A histidine on one of the target's helices, ringed by the antibody's heavy-chain loops, was the landmark of this site. The target was an MSMEG_0570 family nitrogen starvation response protein from Gammaproteobacteria, and the binder was an antibody Fv. All structures and binding effects here came from calculation, not experiment.

Target sequence: MPSVNFTVKWPNGEQIQYYSPSTVIYKYLSMGQCYPSTQFLHQVENGLYAASERIRACYGFACSSAMDNLAMIKHQARLFELSPEDQITVIEMTNK

Starting design: VH: QVQLVQSGAEVKKPGASVKVSCKGSGYTFRYHYMHWVRQAPGQRLEWIGEILPLLSSPKYNQKFKGRVTLTVDISASTAYMELSSLRSEDTAVYYCAREAPELRFANALDIWGQGTLVTVSS VL: DVVMTQSPLSLPVTPGEPASISCRSSQSLLDDLLIDLLNWYLQKPGQSPQLLIYGASNRASGVPDRFSGSGSGTDFTLKISRVEAEDVGVYYCMQSLHSPFTFGQGTKVEIK

Here is the predicted structure of the unmutated complex.
């Protein structure tokens, strides 16, 4: 089953690559899309939970990589103390 | 059953240090922020700081910066809080508390340890 | 730091009667998705705090429906529709939007 690397440009300019174990993440994030901060966090949370559930449904076991990446994204957002005016951009999404 | 179990009560002299442990069970330890909160006798709850075990990345209430250290041992599912240069006003019950993981839970502290009494007396 | 102010600080009640606790924040706790980062805890005598209400109005798992939370922004209320003996303890509001997380002074609910 293909997985997805997606790269997020944070408001301070840092670009960090994250991983989804399922292409279901494309239902929640779009390459090139710029998101208000809280909208991004909501959508990526739902997307990575959906990816985790897809793996469980297909293989019968929970996937730790989806939840690891969600935790890393939430942590990064907390470090930046994002404001409503901050924007987060998905600059790259590639199948693996 | 999700639970947090803390180390036992401590009696310390001013100037000493204390290290309190908090062992989590029944959940995936590395994904949940662990918070530390204290309560001096008759006083309100006071937030000390938080740490995300996955990244061992702590954040502290500035009131305690320089005196508190938060660490984790993921393989043991245990968080630690060390407070140095103890004073009598540090006498309190120290709690660990787990943050609920989903954003919809408003960063609430959904599971608390039983508390560890630290007494600092001269 | 965000200052959280509760009233009353002491609330003697007769069993079966309602109780109401106010919590006011020095800053708005409403985020961009219209979620209030305001949570309520009960600390029963001799026990650790336990979560009652998250996000201003949502009951935590296992919390009886006699407990309800309301309010938004800076003004919040916890209500107990019919106080029972097991409801005694100290009630705290906590804001979880701004670092450091901060608690109200507590409201001691006791049977008179």
């Amino acid at each position: 089953m293909p997985s997805v690397n997606f790269t997020v440009k944070w408001p301070n300019g840092e670009q960090i690559q994250y991983y989804s174990p399922s292409t279901v993440i494309y239902k929640y994030l779009s390459m090139g899309q710029c998101y208000p901060s809280t909208q991004f966090l909501h959508q990526v949370e739902n997307g990575l939970y959906a990816a985790s559930e897809r793996i469980r449904a297909c293989y019968g076991f929970a996937c730790s990589s989806a939840m690891d990446n969600l935790a890393m994204i939430k942590h990064q957002a907390r470090l930046f103390e994002l404001s409503p005016e901050d924007q987060i951009t998905v600059i790259e999404m590639t199948n693996k | 059953q999700v639970q947090l179990v803390q180390s036992g009560a401590e009696v310390k002299k001013p100037g000493a240090s204390v290290k309190v442990s908090c062992k989590g069970s029944g959940y995936t330890f590395r994904y949940h922020y662990m918070h530390w909160v204290r309560q001096a006798p008759g006083q309100r709850l006071e937030w000390i700081g938080e740490i995300l075990p996955l990244l061992s990345s702590p954040k502290y209430n500035q009131k305690f910066k320089g005196r508190v250290t938060l660490t984790v041992d993921i393989s043991a599912s245990t968080a630690y809080m060390e407070l140095s240069s103890l004073r009598s006003e540090d006498t309190a019950v120290y709690y660990c508390a787990r943050e609920a993981p989903e954003l919809r839970f408003a960063n609430a502290l959904d599971i608390w340890g039983q508390g560890t009494l630290v007494t600092v007396s001269s | 730091d965000v200052v959280m102010t509760q009233s009353p600080l002491s609330l003697p009640v007769t069993p079966g009667e309602p109780a109401s606790i106010s919590c006011r924040s020095s800053q708005s706790l409403l985020d961009d998705l219209l979620i209030d980062l305001l949570n309520w805890y009960l600390q029963k005598p001799g026990q650790s705090p336990q979560l009652l209400i998250y996000g201003a109005s949502n009951r935590a798992s296992g919390v009886p429906d006699r407990f309800s939370g309301s309010g938004s922004g800076t003004d919040f209320t916890l209500k107990i529709s019919r106080v029972e003996a097991e409801d005694v303890g100290v009630y705290y509001c906590m804001q979880s939007l701004h670092s450091p997380f901060t608690f109200g002074q507590g409201t001691k609910v006791e049977i008179k």

Binder residues are marked HC (heavy chain) or LC (light chain) and numbered sequentially along each chain. Unmarked residues, such as that histidine, H75, are the target's. The starting design served as the first lead.

## Trial 1: CDR-H1 and CDR-L1

HC Y31Q + LC D32F replaced a tyrosine touching S64, M67 and D68, and an aspartate that hydrogen-bonded to T38 and lay against P84. The predicted gain was large, and this became the current lead.

HC Q31 kept the tyrosine's contacts, LC F32 settled against L41, L82 and S83, and HC E99 gained a salt bridge to K74. The largely nonpolar patch probably suited a ring better than a carboxylate, although neither change was tested alone.

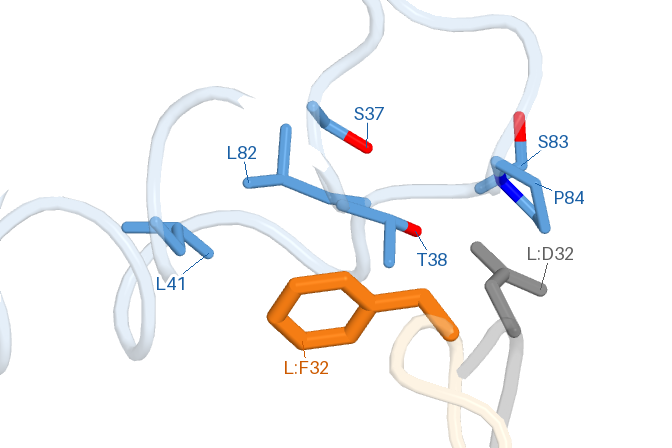
LC D32F near T38, L41 and L82, with the old binder laid onto the new pose (old side chain gray, new orange, target blue). Dashes in these pictures mark polar contacts in a single prediction; some don't hold up in repeat predictions, and the text doesn't count them.

## Trial 2: CDR-H1 and CDR-H2

HC Y33I + HC S57F altered residues that both hydrogen-bonded to H75; the tyrosine also rested on R78. The variant underperformed the current lead in silico and was dropped.

Both new side chains touched H75, and HC F57 reached L79, but the hydrogen bonds vanished and HC L55 lost H75. Nonpolar contact apparently could not replace what was removed.

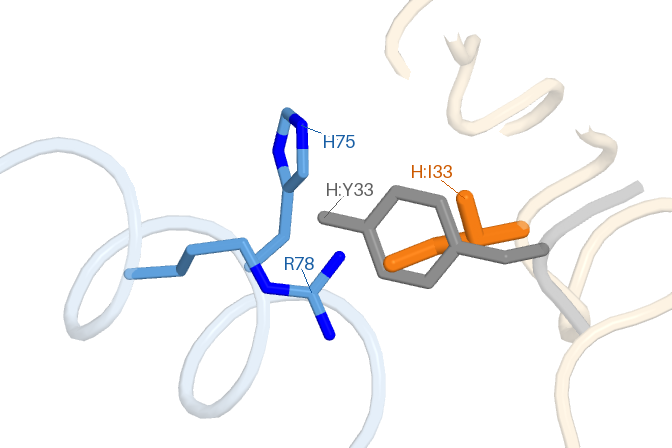
HC Y33I beside H75 and R78.

## Trial 3: CDR-H2 and CDR-H3

HC E50L + HC L103R exchanged a glutamate paired with R78 and a leucine nestled among L41, E45 and K74. The pair was computed to be strongly unfavorable and was discarded.

HC L50 hardly reached R78. HC R103 formed a salt bridge with E45, but HC E102 now sat close to that same acid. The lost pairing and this repulsion may have outweighed the new bridge.

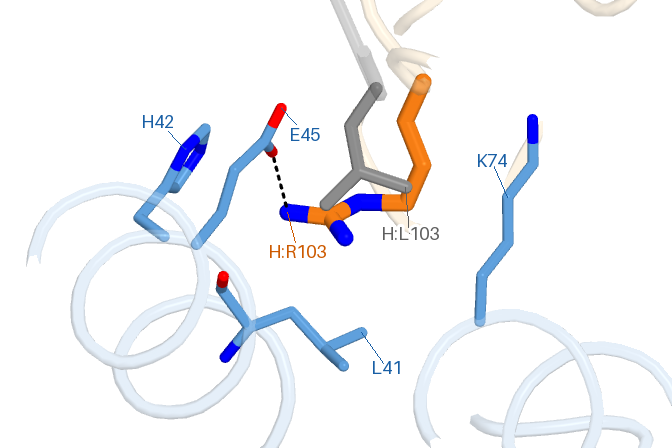
HC L103R among L41, H42, E45 and K74.

## Trial 4: CDR-H1 and CDR-H3

HC Q31Y + HC L103Y put tyrosines in place of the glutamine at S64, M67 and D68 and the leucine at L41, E45 and K74. A large predicted loss left the current lead in place.

HC Y31 made the same contacts as glutamine, whereas HC Y103 only grazed K74. HC E99 lost its bridge to K74, and HC E102 again approached E45. This suggested a poor fit at HC 103, without isolating it.

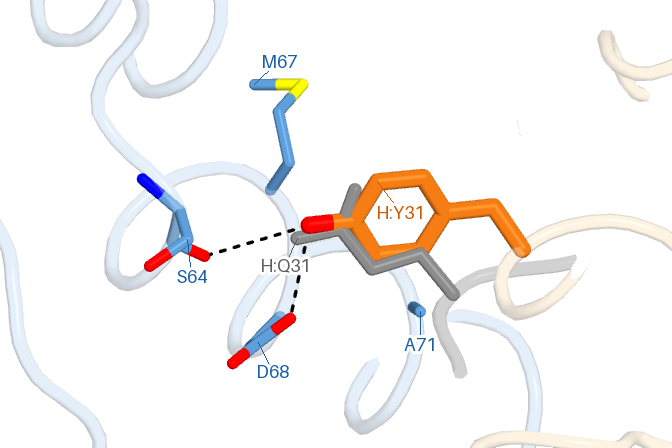
HC Q31Y near S64, M67 and D68.

## Trial 5: CDR-H1 and CDR-H2

HC Y33M + HC L55Y changed the tyrosine spanning H75 and R78 and a leucine leaning on H75. The result was computed to be unfavorable and was not kept.

HC Y55 spread across M72, H75 and Q76, hydrogen-bonding to the last. However, HC M33 offered H75 only packing, and HC S57 lost its hydrogen bond, again suggesting that the histidine preferred polar partners.

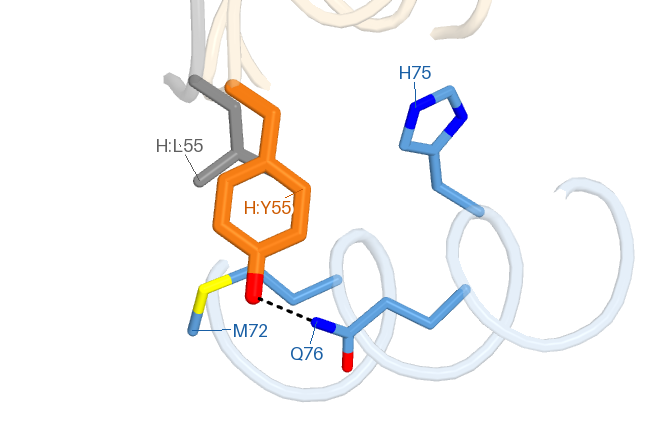
HC L55Y beside M72, H75 and Q76.

## Trial 6: CDR-H3

HC A100V + HC P101F enlarged neighbors that had engaged K74 through backbone hydrogen bonds. The variant outperformed the current lead in silico and replaced it.

Those bonds survived, HC F101 covered Y49, M67, L70 and A71, and HC E102 gained a hydrogen bond to Y49. Burying this hydrophobic patch was a plausible cause, though the valine's share was not separated.

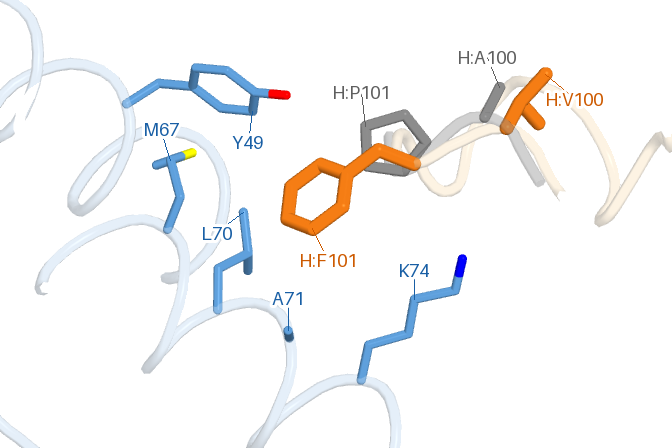
HC A100V + HC P101F near Y49, M67, L70, A71 and K74.

## Trial 7: CDR-H3

HC E99W + HC F101M replaced the glutamate bridging K74 and R78 and the ring on the Y49 patch. The predicted loss was large, and the current lead stood.

The variant could not be placed reliably on the target, so its contacts offered no explanation. Removing an acid from between basic residues may have contributed.

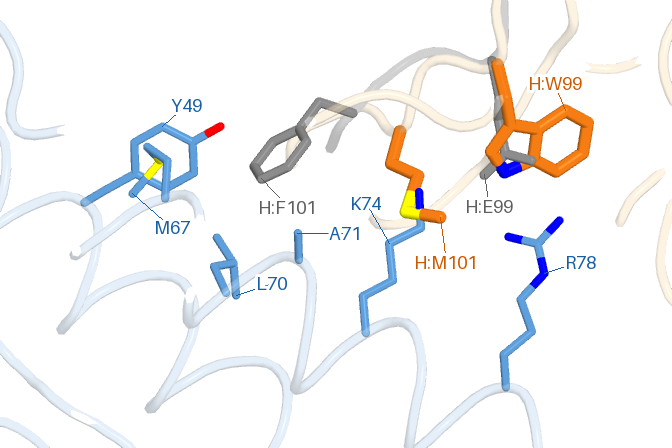
HC E99W + HC F101M laid onto the earlier design's pose, near Y49, K74 and R78.

## Trial 8: CDR-L3

LC H98Y + LC F101E altered residues that merely brushed E81 and R78, respectively. The pair was computed to be about neutral and was not adopted.

Neither replacement held a consistent target contact, although HC Y33 gained packing against H75 and HC N107 a hydrogen bond to R78. These LC positions seemed peripheral.

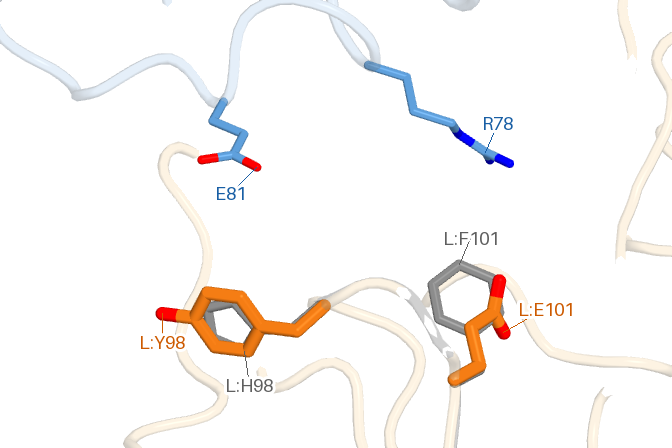
LC H98Y + LC F101E with R78 and E81.

## Trial 9: CDR-H3

HC E99D + HC E102S shortened the acid paired with K74 and R78 and the one bonded to Y49. The variant underperformed in silico and was set aside.

HC D99 kept its salt bridges, but HC S102 left Y49 and made a backbone bond to K74. Backbone bonds from HC F101, HC L103 and LC F32 disappeared, suggesting that preserving the salt bridges did not preserve the fit.

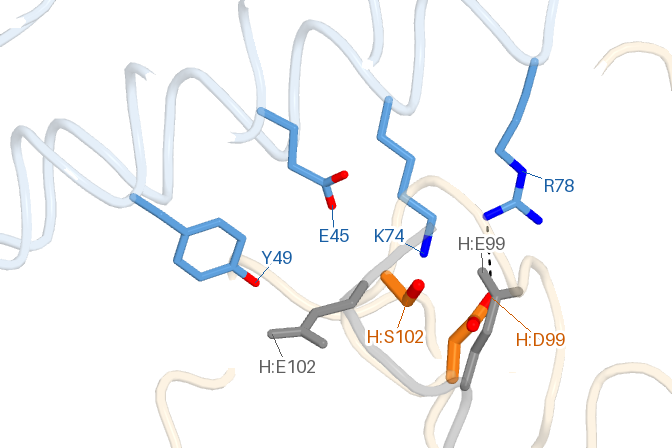
HC E99D + HC E102S near E45, Y49, K74 and R78.

## Trial 10: CDR-H1 and CDR-L1

HC Y33Q + LC F32W changed the tyrosine at H75 and R78 and the phenylalanine then touching S37, T38, L41, L82 and S83. A predicted loss followed, so neither was kept.

HC Q33 still hydrogen-bonded to H75 but gave up R78, while LC W32 touched only T38 and P84. The indole may have been too bulky to sit where phenylalanine had.

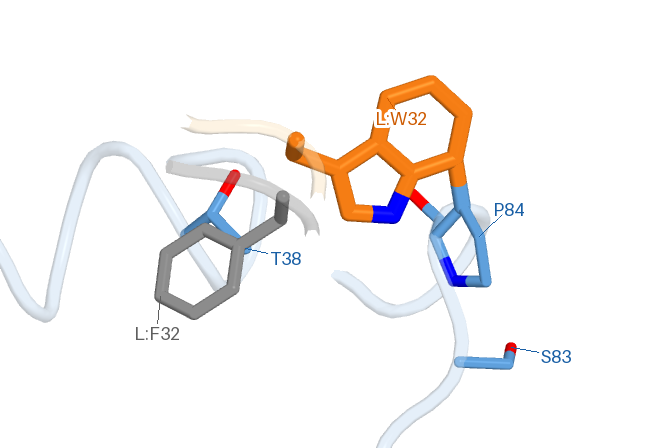
LC F32W near T38, S83 and P84, with the old binder laid onto the new pose.

## Trial 11: CDR-H3 and CDR-L1

HC V100A + LC L34F replaced a valine whose backbone bonded to K74 and a leucine without lasting target contact. The combination was computed to be favorable and became the current lead.

HC A100 had no stable contact, but LC F34 reached T38 and P84. The added ring contact was the likelier source of the gain, though the changes were only tested together.

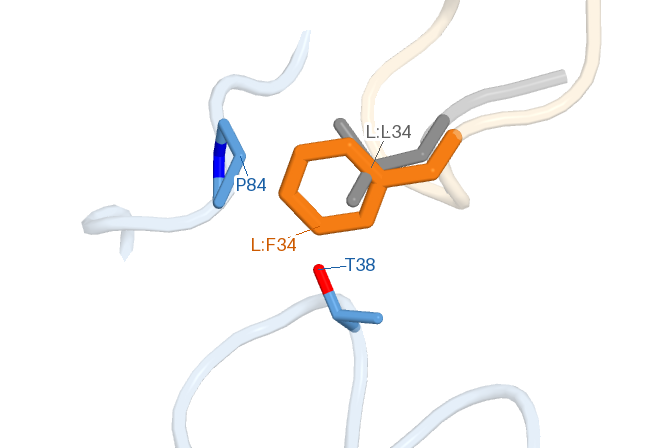
LC L34F beside T38 and P84.

## Trial 12: CDR-H2 and CDR-L1

HC S57E + LC F34Y varied the serine bonded to H75 and the ring on T38 and P84. The variant roughly matched the current lead in silico and did not displace it.

HC E57 kept the hydrogen bond and also lay against H75, while LC Y34 retained the ring's contacts. Each replacement apparently did its predecessor's job.

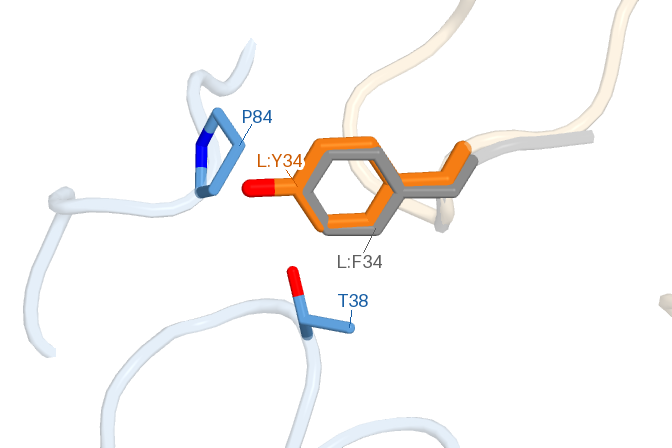
LC F34Y beside T38 and P84.

## Trial 13: CDR-H2 and CDR-H3

HC E50W + HC F101I replaced an acidic partner of R78 and the ring covering Y49, M67, L70, A71 and K74. The variant underperformed by a wide margin in silico and was dropped.

HC W50 rested on H75 and R78 without a salt bridge, and the HC I101 side chain reached only L70. Lost charge pairing and reduced coverage could both have mattered.

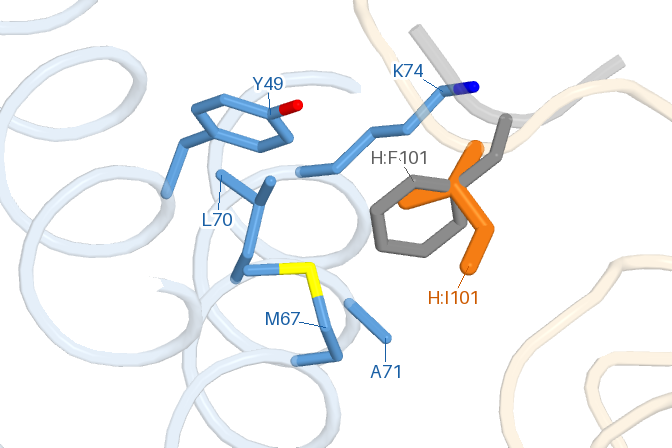
HC F101I among Y49, M67, L70, A71 and K74.

## Trial 14: CDR-H3

HC F101A + HC L103F changed the ring on the Y49 patch and the leucine at L41, E45 and K74. This was computed to be strongly unfavorable, and the current lead remained.

HC F103 kept the leucine's contacts and added A77. HC A101 retained only its backbone bond to K74, and HC E102 stopped packing against Y49, so uncovering that patch was the more likely cost.

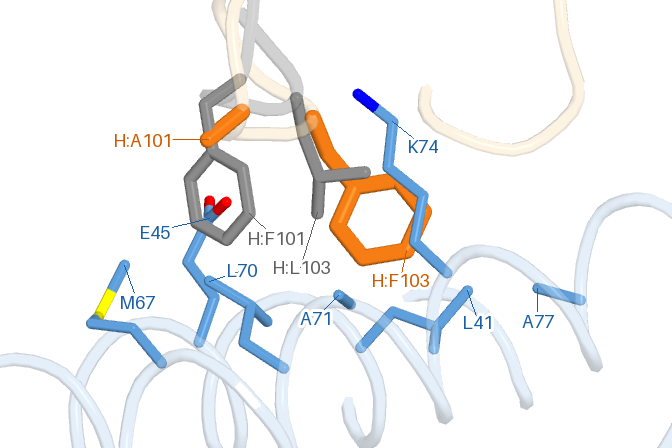
HC F101A + HC L103F near L41, E45, L70, K74 and A77.

## Trial 15: CDR-H1 and CDR-L1

HC R30Y + LC F32N replaced an arginine paired with D68 and the ring between S37, T38, L41 and the L82–P84 loop. The predicted loss was large, and neither change was carried forward.

HC Y30 touched and hydrogen-bonded to D68 but supplied no opposite charge. LC N32 bonded to the L82 backbone yet lost S37 and L41, and HC Q31 lost its bond to S64. The new hydrogen bonds probably could not repay the missing salt bridge and ring.

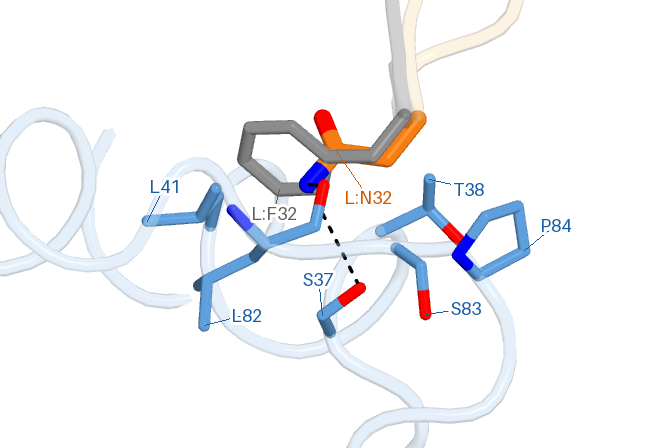
LC F32N near S37, T38, L41 and L82–P84.

## What the target favored

The best design overall came from trial 11. It carried HC Y31Q + HC P101F + LC D32F + LC L34F, a large predicted gain over the start, with a confidently modelled interface.

Final design: VH: QVQLVQSGAEVKKPGASVKVSCKGSGYTFRQHYMHWVRQAPGQRLEWIGEILPLLSSPKYNQKFKGRVTLTVDISASTAYMELSSLRSEDTAVYYCAREAFELRFANALDIWGQGTLVTVSS VL: DVVMTQSPLSLPVTPGEPASISCRSSQSLLDFLFIDLLNWYLQKPGQSPQLLIYGASNRASGVPDRFSGSGSGTDFTLKISRVEAEDVGVYYCMQSLHSPFTFGQGTKVEIK

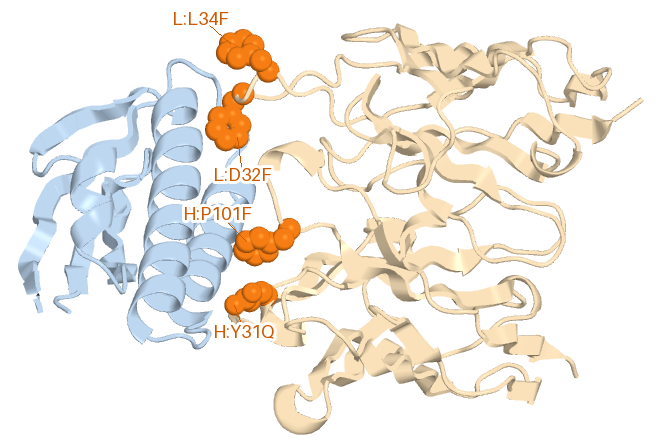
The final complex, target pale blue and binder pale orange, with side chains that differ from the start as orange spheres.

Although paired changes left individual contributions uncertain, the predictions favored phenylalanine at HC 101, over Y49, M67, L70 and A71, and at LC 32, between L41 and the L82–P84 loop. Phenylalanine or tyrosine suited LC 34, and leucine suited HC 103. Around these, they favored complementary charges: HC R30 for D68, and HC E50 and HC E99 for R78. H75 was best served by hydrogen bonds from HC Y33 and from serine or glutamate at HC 57.

The predictions argued against designs that removed those charges, replaced HC Y33, shortened the CDR-H3 acids, gave up the ring at HC 101, put arginine or tyrosine at HC 103, or put tryptophan or asparagine at LC 32.